# Side-chain changes in a minibinder against UPF0102 protein DCM28_00135

The target is the UPF0102 protein DCM28_00135 from Phycisphaerales.

Target sequence: MIRKLWHRLFGNRKAPPGQRGEKIAADFLKAQGYRILERNLKTPQGELDIVALTADQKTVVFVEVKTSVEIHHYHLPEFRVDHRKQRQIVNLAAHWCRRAKLDDLTIRFDVIGVNLPPEIEPIVRHIPGAFDSHV

Starting minibinder: EFERIMREVRRMPPESRRKLRRLVRIFRKAHRLLREARTAGDRAYGQQAYDIARRALLRAIRRLR

A model of the two together, with the target as the first chain:
């Protein structure tokens, strides 16, 4: 299991900005005490970048990562996930939790924005609870 | 502090200023985001962006002196 993840990450040293953004977001969450459960999740219900468990293990968090090369006044990485995508993620989350036998836990939907300007370190913004299941 | 750093950049030779253009653009934008923040979250984001951009710009200025 760890071998497959390791091979994917290091076998692609020049990853596209989106892949860099996802890894940076995952590392950010780990540093905050989250446990990463899924990355690049693809299901019949849709796709999602990260599924994580909070440090207290009471909340399953479904994370959409928004990556931008530049910082823009009108295009901050926290720009909303559109309503169609929100509904897709909500549906995906319900199915995932049932299959993982974690449907008793609280669910939260987050956005993580990652800016990757050349020549400076990444800028990360975590928006916990960016939208809820009643969208 | 923003103005002090910008004055230092303006005093540098033209070729140095050209090398700093991207960092200056990012620094200006980060400063604007911080000034215009309306929520604690936007303010934290703006502050982070400003600190990162400031550090990178000051480092580059030192290399070009």
């Amino acid at each position: 299991m760890i071998r497959k993840l390791w091979h994917r990450l290091f076998g692609n040293r020049k990853a596209p900005p989106g892949q860099r953004g996802e890894k940076i977001a995952a590392d950010f969450l780990k540093a905050q005490g989250y446990r990463i459960l899924e990355r690049n999740l693809k299901t019949p219900q849709g796709e999602l970048d990260i599924v994580a468990l909070t440090a207290d293990q009471k909340t399953v968090v479904f994370v959409e990562v928004k990556t931008s090369v530049e910082i823009h006044h009108y295009h901050l990485p926290e720009f909303r996930v559109d309503h169609r995508k929100q509904r897709q993620i909500v549906n995906l989350a319900a199915h995932w939790c049932r299959r993982a036998k974690l449907d008793d836990l609280t669910i939260r939907f987050d956005v993580i924005g990652v800016n990757l300007p050349p020549e400076i370190e990444p800028i990360v913004r975590h928006i916990p609870g960016a939208f809820d299941s009643h969208v | 502090e923003f103005e002090r750093i910008m004055r230092e950049v303006r005093r540098m030779p033209p070729e140095s200023r050209r090398k700093l253009r991207r960092l200056v653009r990012i620094f200006r934008k980060a400063h604007r985001l911080l000034r215009e923040a309306r929520t604690a979250g936007d303010r934290a984001y703006g502050q982070q962006a400003y600190d990162i951009a400031r550090r990178a710009l000051l480092r580059a200025i030192r290399r070009l002196r």

All structures and binding outcomes here are computed predictions, not laboratory measurements.

1. The change p.Ile52Thr, in the binder's third helix, leaves predicted binding about level with the starting design, which remains the template for further changes. Ile52 lies against target Ile120 and Glu121, whereas the threonine meets target Glu121 and Ile123. Both side chains branch at the beta carbon, and the smaller, more polar one seems to trade one hydrophobic neighbour for another of similar value.

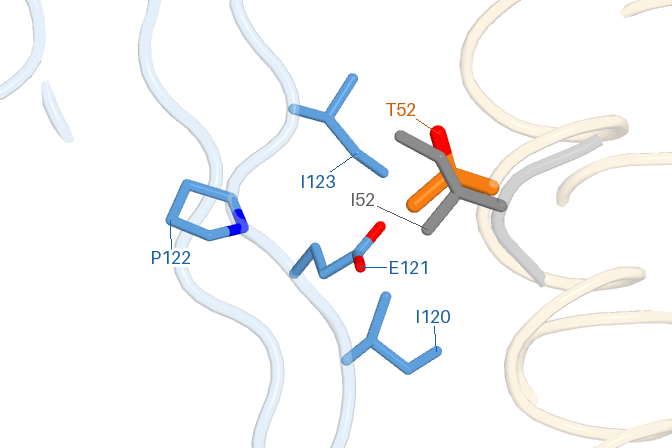
The change p.Ile52Thr beside target Ile120, Glu121 and Ile123, with the old side chain in gray, the new one in orange and target residues in blue. These views use one predicted model apiece and draw its polar contacts as dashes; some don't hold up in repeat predictions, and the text doesn't count them.

2. With p.Leu33Phe, in the second helix, the modelled interaction gets weaker. The template's leucine rests against target Ile71, His73 and Leu76. The variant cannot be placed reliably on the target, so its contacts are unknown, but a rigid aromatic ring may fit this surface less well than leucine does. Leu33 stays.

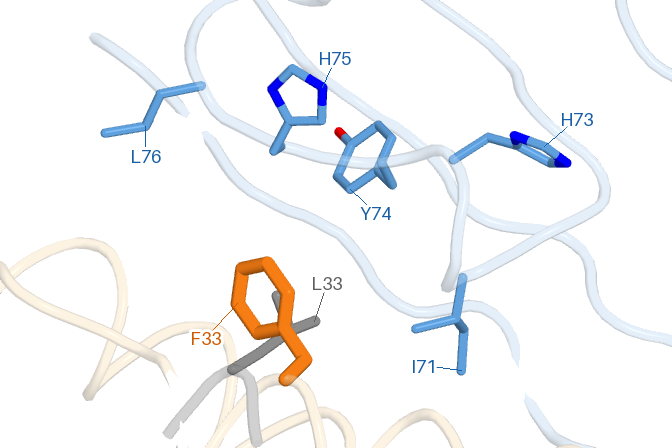
The change p.Leu33Phe with target Ile71, His73, Tyr74, His75 and Leu76.

3. The variant p.Glu36Tyr comes out roughly even in the prediction, and the template is unchanged. Glu36, on the binder's second helix, only grazes target His73, and tyrosine finds no lasting partner. The position appears to lie at the rim of the interface, where a larger side chain has little to bury itself against.

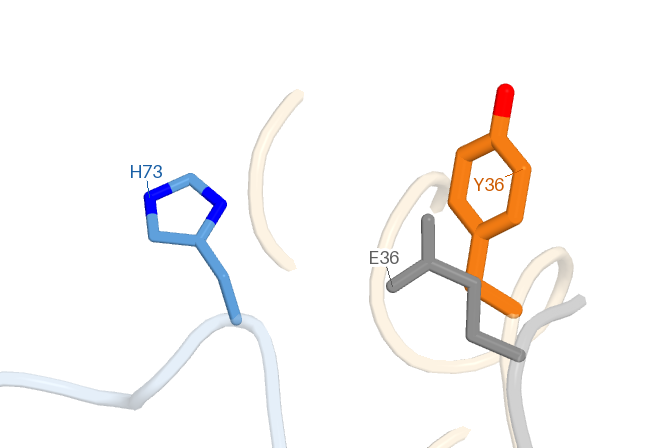
The change p.Glu36Tyr near target His73.

4. Predicted binding is stronger with p.Ile26His. From the second helix, isoleucine merely brushes target Ile71, Pro117, Pro118 and Ile120. Histidine settles against Ile71, Pro117 and Ile120 and forms a hydrogen bond to the backbone of Pro118. Its flat ring, with polar nitrogens at the edge, probably suits a site where two target loops present both nonpolar side chains and accessible backbone. This variant becomes the template.

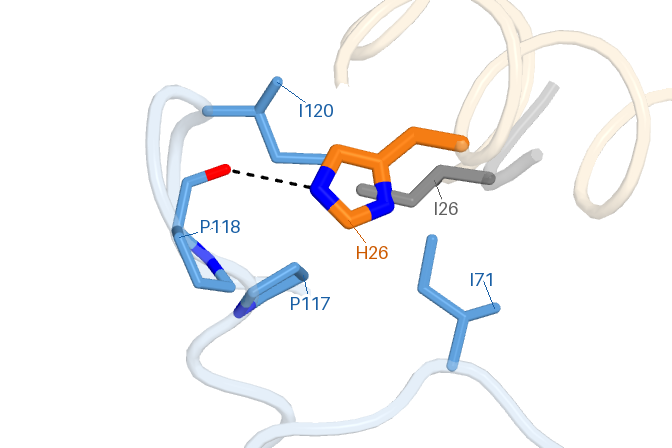
The change p.Ile26His among target Ile71, Pro117, Pro118 and Ile120.

5. Added to the His26 template, p.Ala53Val comes out behind in the prediction and is dropped. Ala53, in the binder's third helix, has no persistent contact with the target, and the variant's binding mode is uncertain, so the contacts do not explain the loss. Valine's extra bulk or its lower preference for helices could be responsible.

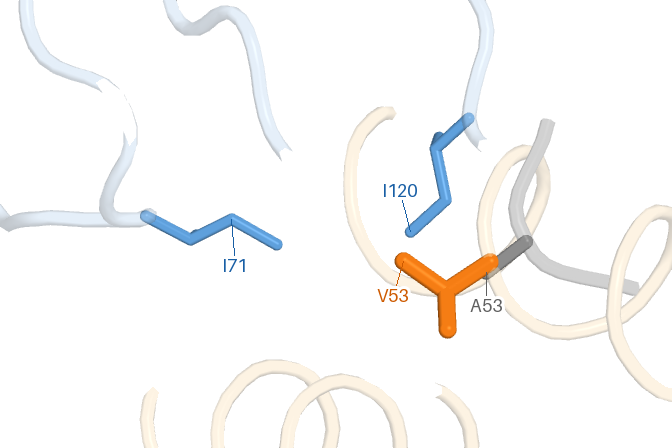
The change p.Ala53Val near target Ile71 and Ile120.

6. The modelled interaction gets much stronger with p.Ile52Lys. Isoleucine lies against target Ile120 and Glu121; lysine keeps the Glu121 contact and donates a hydrogen bond to the backbone of target Pro122. The second helix also changes partners. Binder Leu23 now meets target Ile120, and binder Arg25 forms a salt bridge with target Glu70. Meanwhile, binder Arg22 loses its packing and salt bridge with target Glu119, and binder His26 loses its hydrogen bond to target Pro118. A long, flexible side chain tipped with an amine plausibly suits this acidic loop and its backbone carbonyls, though the gain may also reflect the wider rearrangement. The template now carries His26 and Lys52.

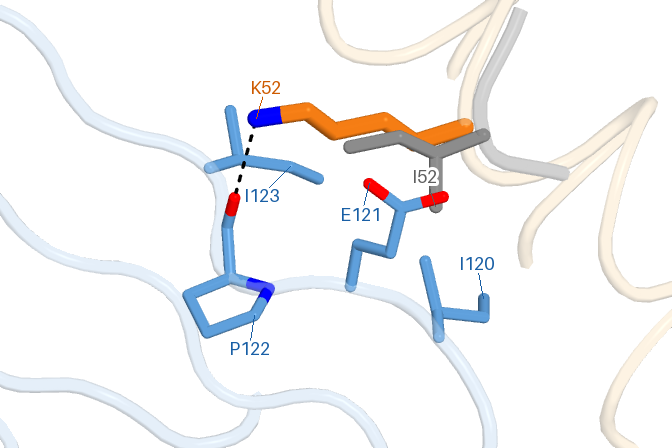
The change p.Ile52Lys alongside target Ile120, Glu121, Pro122 and Ile123.

7. Against this new template, p.Glu36Thr makes no appreciable difference to predicted binding and is not kept. Glutamate skims target His73 and Tyr74, while threonine makes no consistent contact. Together with the tyrosine variant, this suggests that binder position 36 contributes little to recognition.

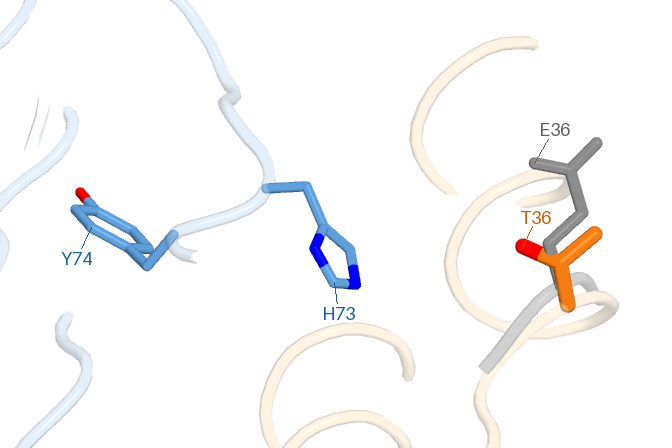
The change p.Glu36Thr near target His73 and Tyr74.

8. The charge reversal p.Arg62Glu leaves the modelled interaction essentially as it is. Neither side chain engages the target from this site near the end of the third helix, which probably explains why the sign of the charge matters so little. The template keeps Arg62.

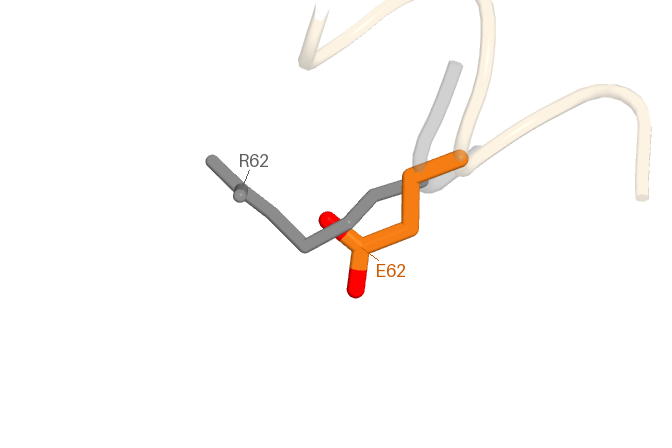
The change p.Arg62Glu, with no target residue close enough to be drawn.

9. For p.Tyr45Ser, predicted binding is much weaker. Tyr45, on the binder's third helix, lies across target strand residues Ile123 and Arg125 and hydrogen-bonds to target Asn115. No dependable arrangement emerges for the variant. Serine retains a hydroxyl, but it lacks the ring and is presumably too short to deliver that group to the same partner. Tyr45 is retained.

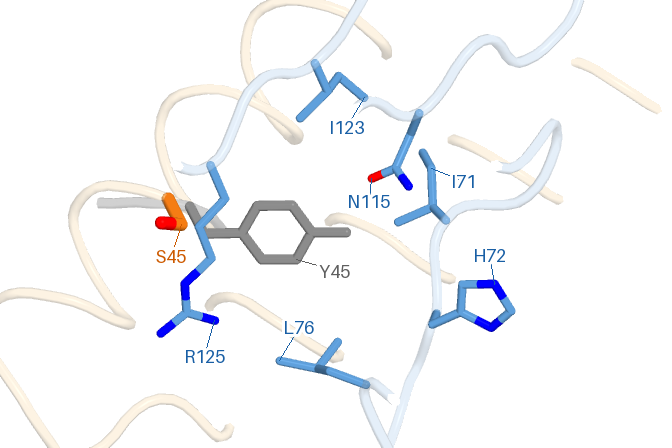
The variant p.Tyr45Ser laid onto the template's pose, with target Asn115, Ile123 and Arg125 among the residues drawn.

10. The variant p.Ala53Ile falls far behind in the prediction. Alanine makes only a glancing contact with target Ile120 in this template, whereas isoleucine presses against both target Ile71 and Ile120. Added hydrophobic contact is therefore no guarantee of improvement. Since valine also does worse here, a beta-branched side chain may hinder the close approach of the helix or strain the helix itself. Ala53 stays.

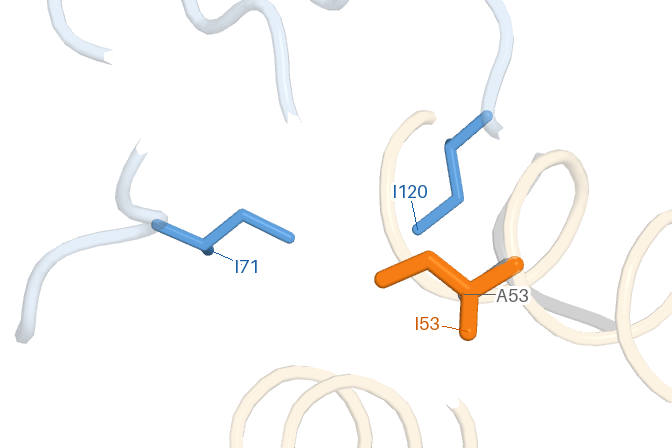
The change p.Ala53Ile beside target Ile71 and Ile120.

11. With p.Ala49Arg, the modelled interaction gets much weaker, and the template stands. The methyl group of binder Ala49, in the third helix, sits against target Ile123. The variant's position on the target is too uncertain to assign contacts, but a long, charged side chain is probably hard to accommodate where helix and strand lie so close.

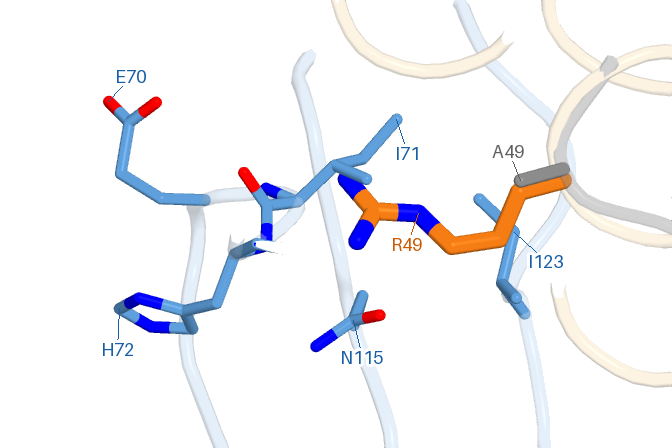
The variant p.Ala49Arg laid onto the template's pose, with target Glu70, Ile71, His72, Asn115 and Ile123.

12. The change p.Leu33Ser makes predicted binding much weaker. In the current template, leucine leans on target His72 and His73. Serine scarcely reaches these residues or target Tyr74, and a new contact between binder His26 and target Glu70 evidently does not compensate. Taken with the phenylalanine result, this suggests that the loop prefers a medium-sized aliphatic partner. Leucine is kept.

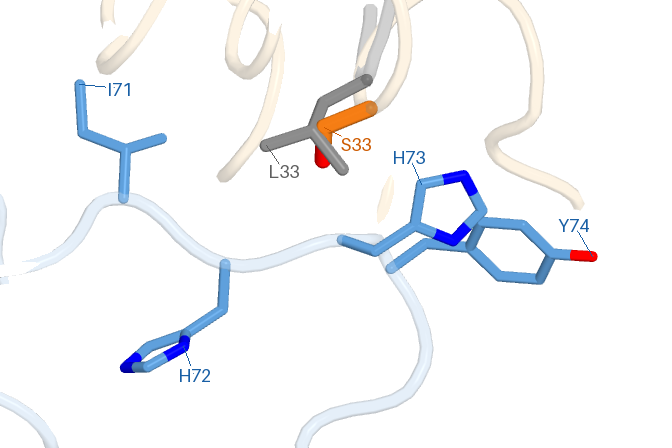
The change p.Leu33Ser with target Ile71, His72, His73 and Tyr74.

13. In the prediction, p.Ala49Ile comes out far behind and is set aside. Isoleucine preserves alanine's contact with target Ile123 and adds one with target Tyr74, but the salt bridge between binder Arg25 and target Glu70 disappears. As both a charged and a nonpolar replacement fare badly, size is the likely problem: extra bulk here may shift the binder enough to disturb contacts on the neighbouring helix.

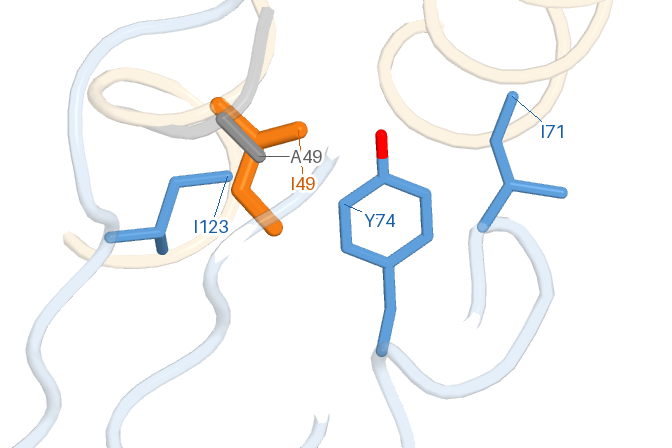
The change p.Ala49Ile among target Ile71, Tyr74 and Ile123.

14. Introducing p.Tyr45Pro greatly weakens the modelled interaction, so the template is unchanged. The variant has no well-defined placement on the target. Proline cannot reproduce tyrosine's hydrogen bond to target Asn115 and offers less surface to target Ile123 and Arg125. It may also distort the helix, although the serine result suggests that losing the tyrosine side chain is costly enough by itself.

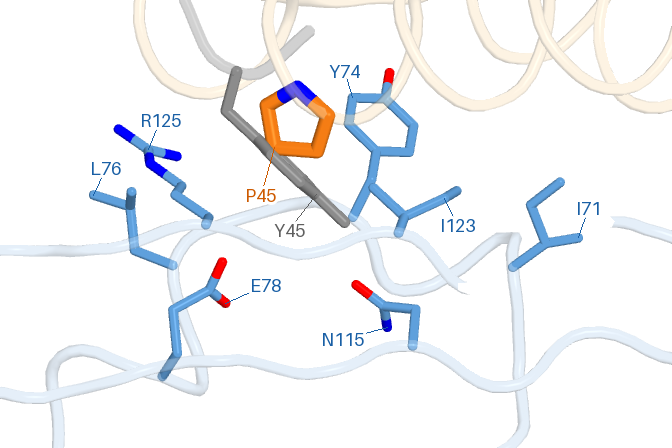
The change p.Tyr45Pro with nearby target residues, including Asn115, Ile123 and Arg125.

15. Predicted binding becomes much weaker with p.Lys52Trp. Lysine runs along target Glu121 and bonds to the backbone of target Pro122, while the tryptophan variant yields no trustworthy set of contacts. A bulky, neutral indole probably cannot imitate the flexible, charged lysine. Lys52 remains, ahead of isoleucine, threonine and tryptophan in the prediction.

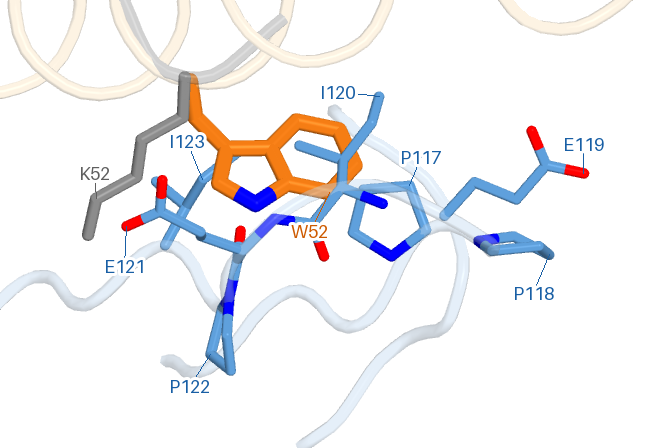
The variant p.Lys52Trp laid onto the template's pose, beside target residues Pro117 to Ile123.

16. The variant p.His26Thr comes out behind in the prediction and is not carried forward. Histidine touches target Ile71, Pro117 and Ile120. Threonine keeps only Ile120 of these and turns to target Glu119, with both packing and a hydrogen bond. Binder Ala53 gains contact with target Ile120, but binder Leu23 loses it, and the salt bridge from binder Arg25 to target Glu70 breaks. The new hydrogen bond seems a poor exchange for a ring that spans both target loops.

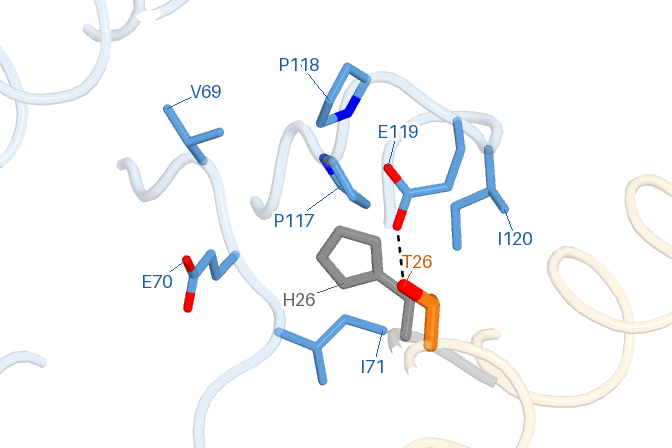
The change p.His26Thr with target Glu70, Ile71, Pro117, Glu119 and Ile120.

The best design overall is variant 6, p.Ile26His + p.Ile52Lys relative to the start. Its predicted binding is much stronger than that of the starting design, and its interface is modelled with confidence.

Final sequence: EFERIMREVRRMPPESRRKLRRLVRHFRKAHRLLREARTAGDRAYGQQAYDKARRALLRAIRRLR

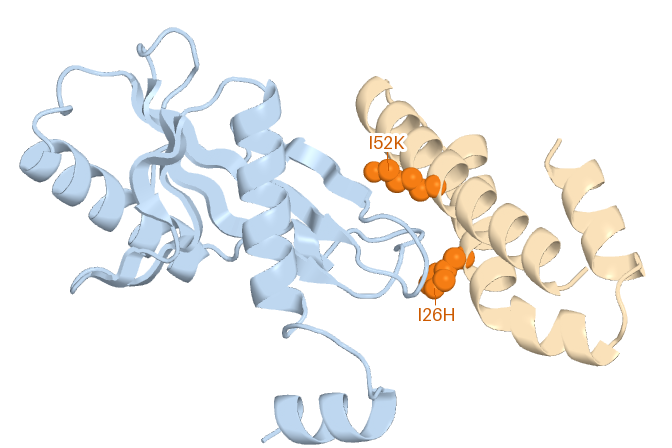
The whole final complex, with the target in pale blue, the binder in pale orange and the changed binder side chains, His26 and Lys52, as orange spheres.

The predictions favor a binder that lays two helices across a pair of target loops and the adjoining strands. On the binder's second helix, they prefer histidine to isoleucine or threonine at position 26, where the ring links target Ile71 with Pro117 and Ile120. Its backbone hydrogen bond is absent from the final design, so shape may matter more than that bond. Binder position 33 does best with leucine against target His72 and His73.

On the third helix, the predictions favor tyrosine at position 45, offering a ring to target Ile123 and Arg125 and a hydrogen bond to target Asn115. They favor lysine at position 52, reaching the backbone of target Pro122, and small alanines at positions 49 and 53.

Complementary charges surround these contacts in the model: binder Arg25 and Lys29 pair with target Glu70, binder Asp42 with target Arg125, and binder Arg55 with target Glu121. Binder Leu23 and Ala56 cover target Ile120, and binder Gln48 bonds to the backbone of target Val124. None of these binder residues is varied, so their individual worth is untested.

Binder positions 36 and 62 appear tolerant, with no gain from the changes tried. The predictions argue against enlarging binder Ala49 or Ala53, even when that adds contacts, against bulky aromatics at positions 33 and 52, and against shortening His26, Leu33 or Tyr45.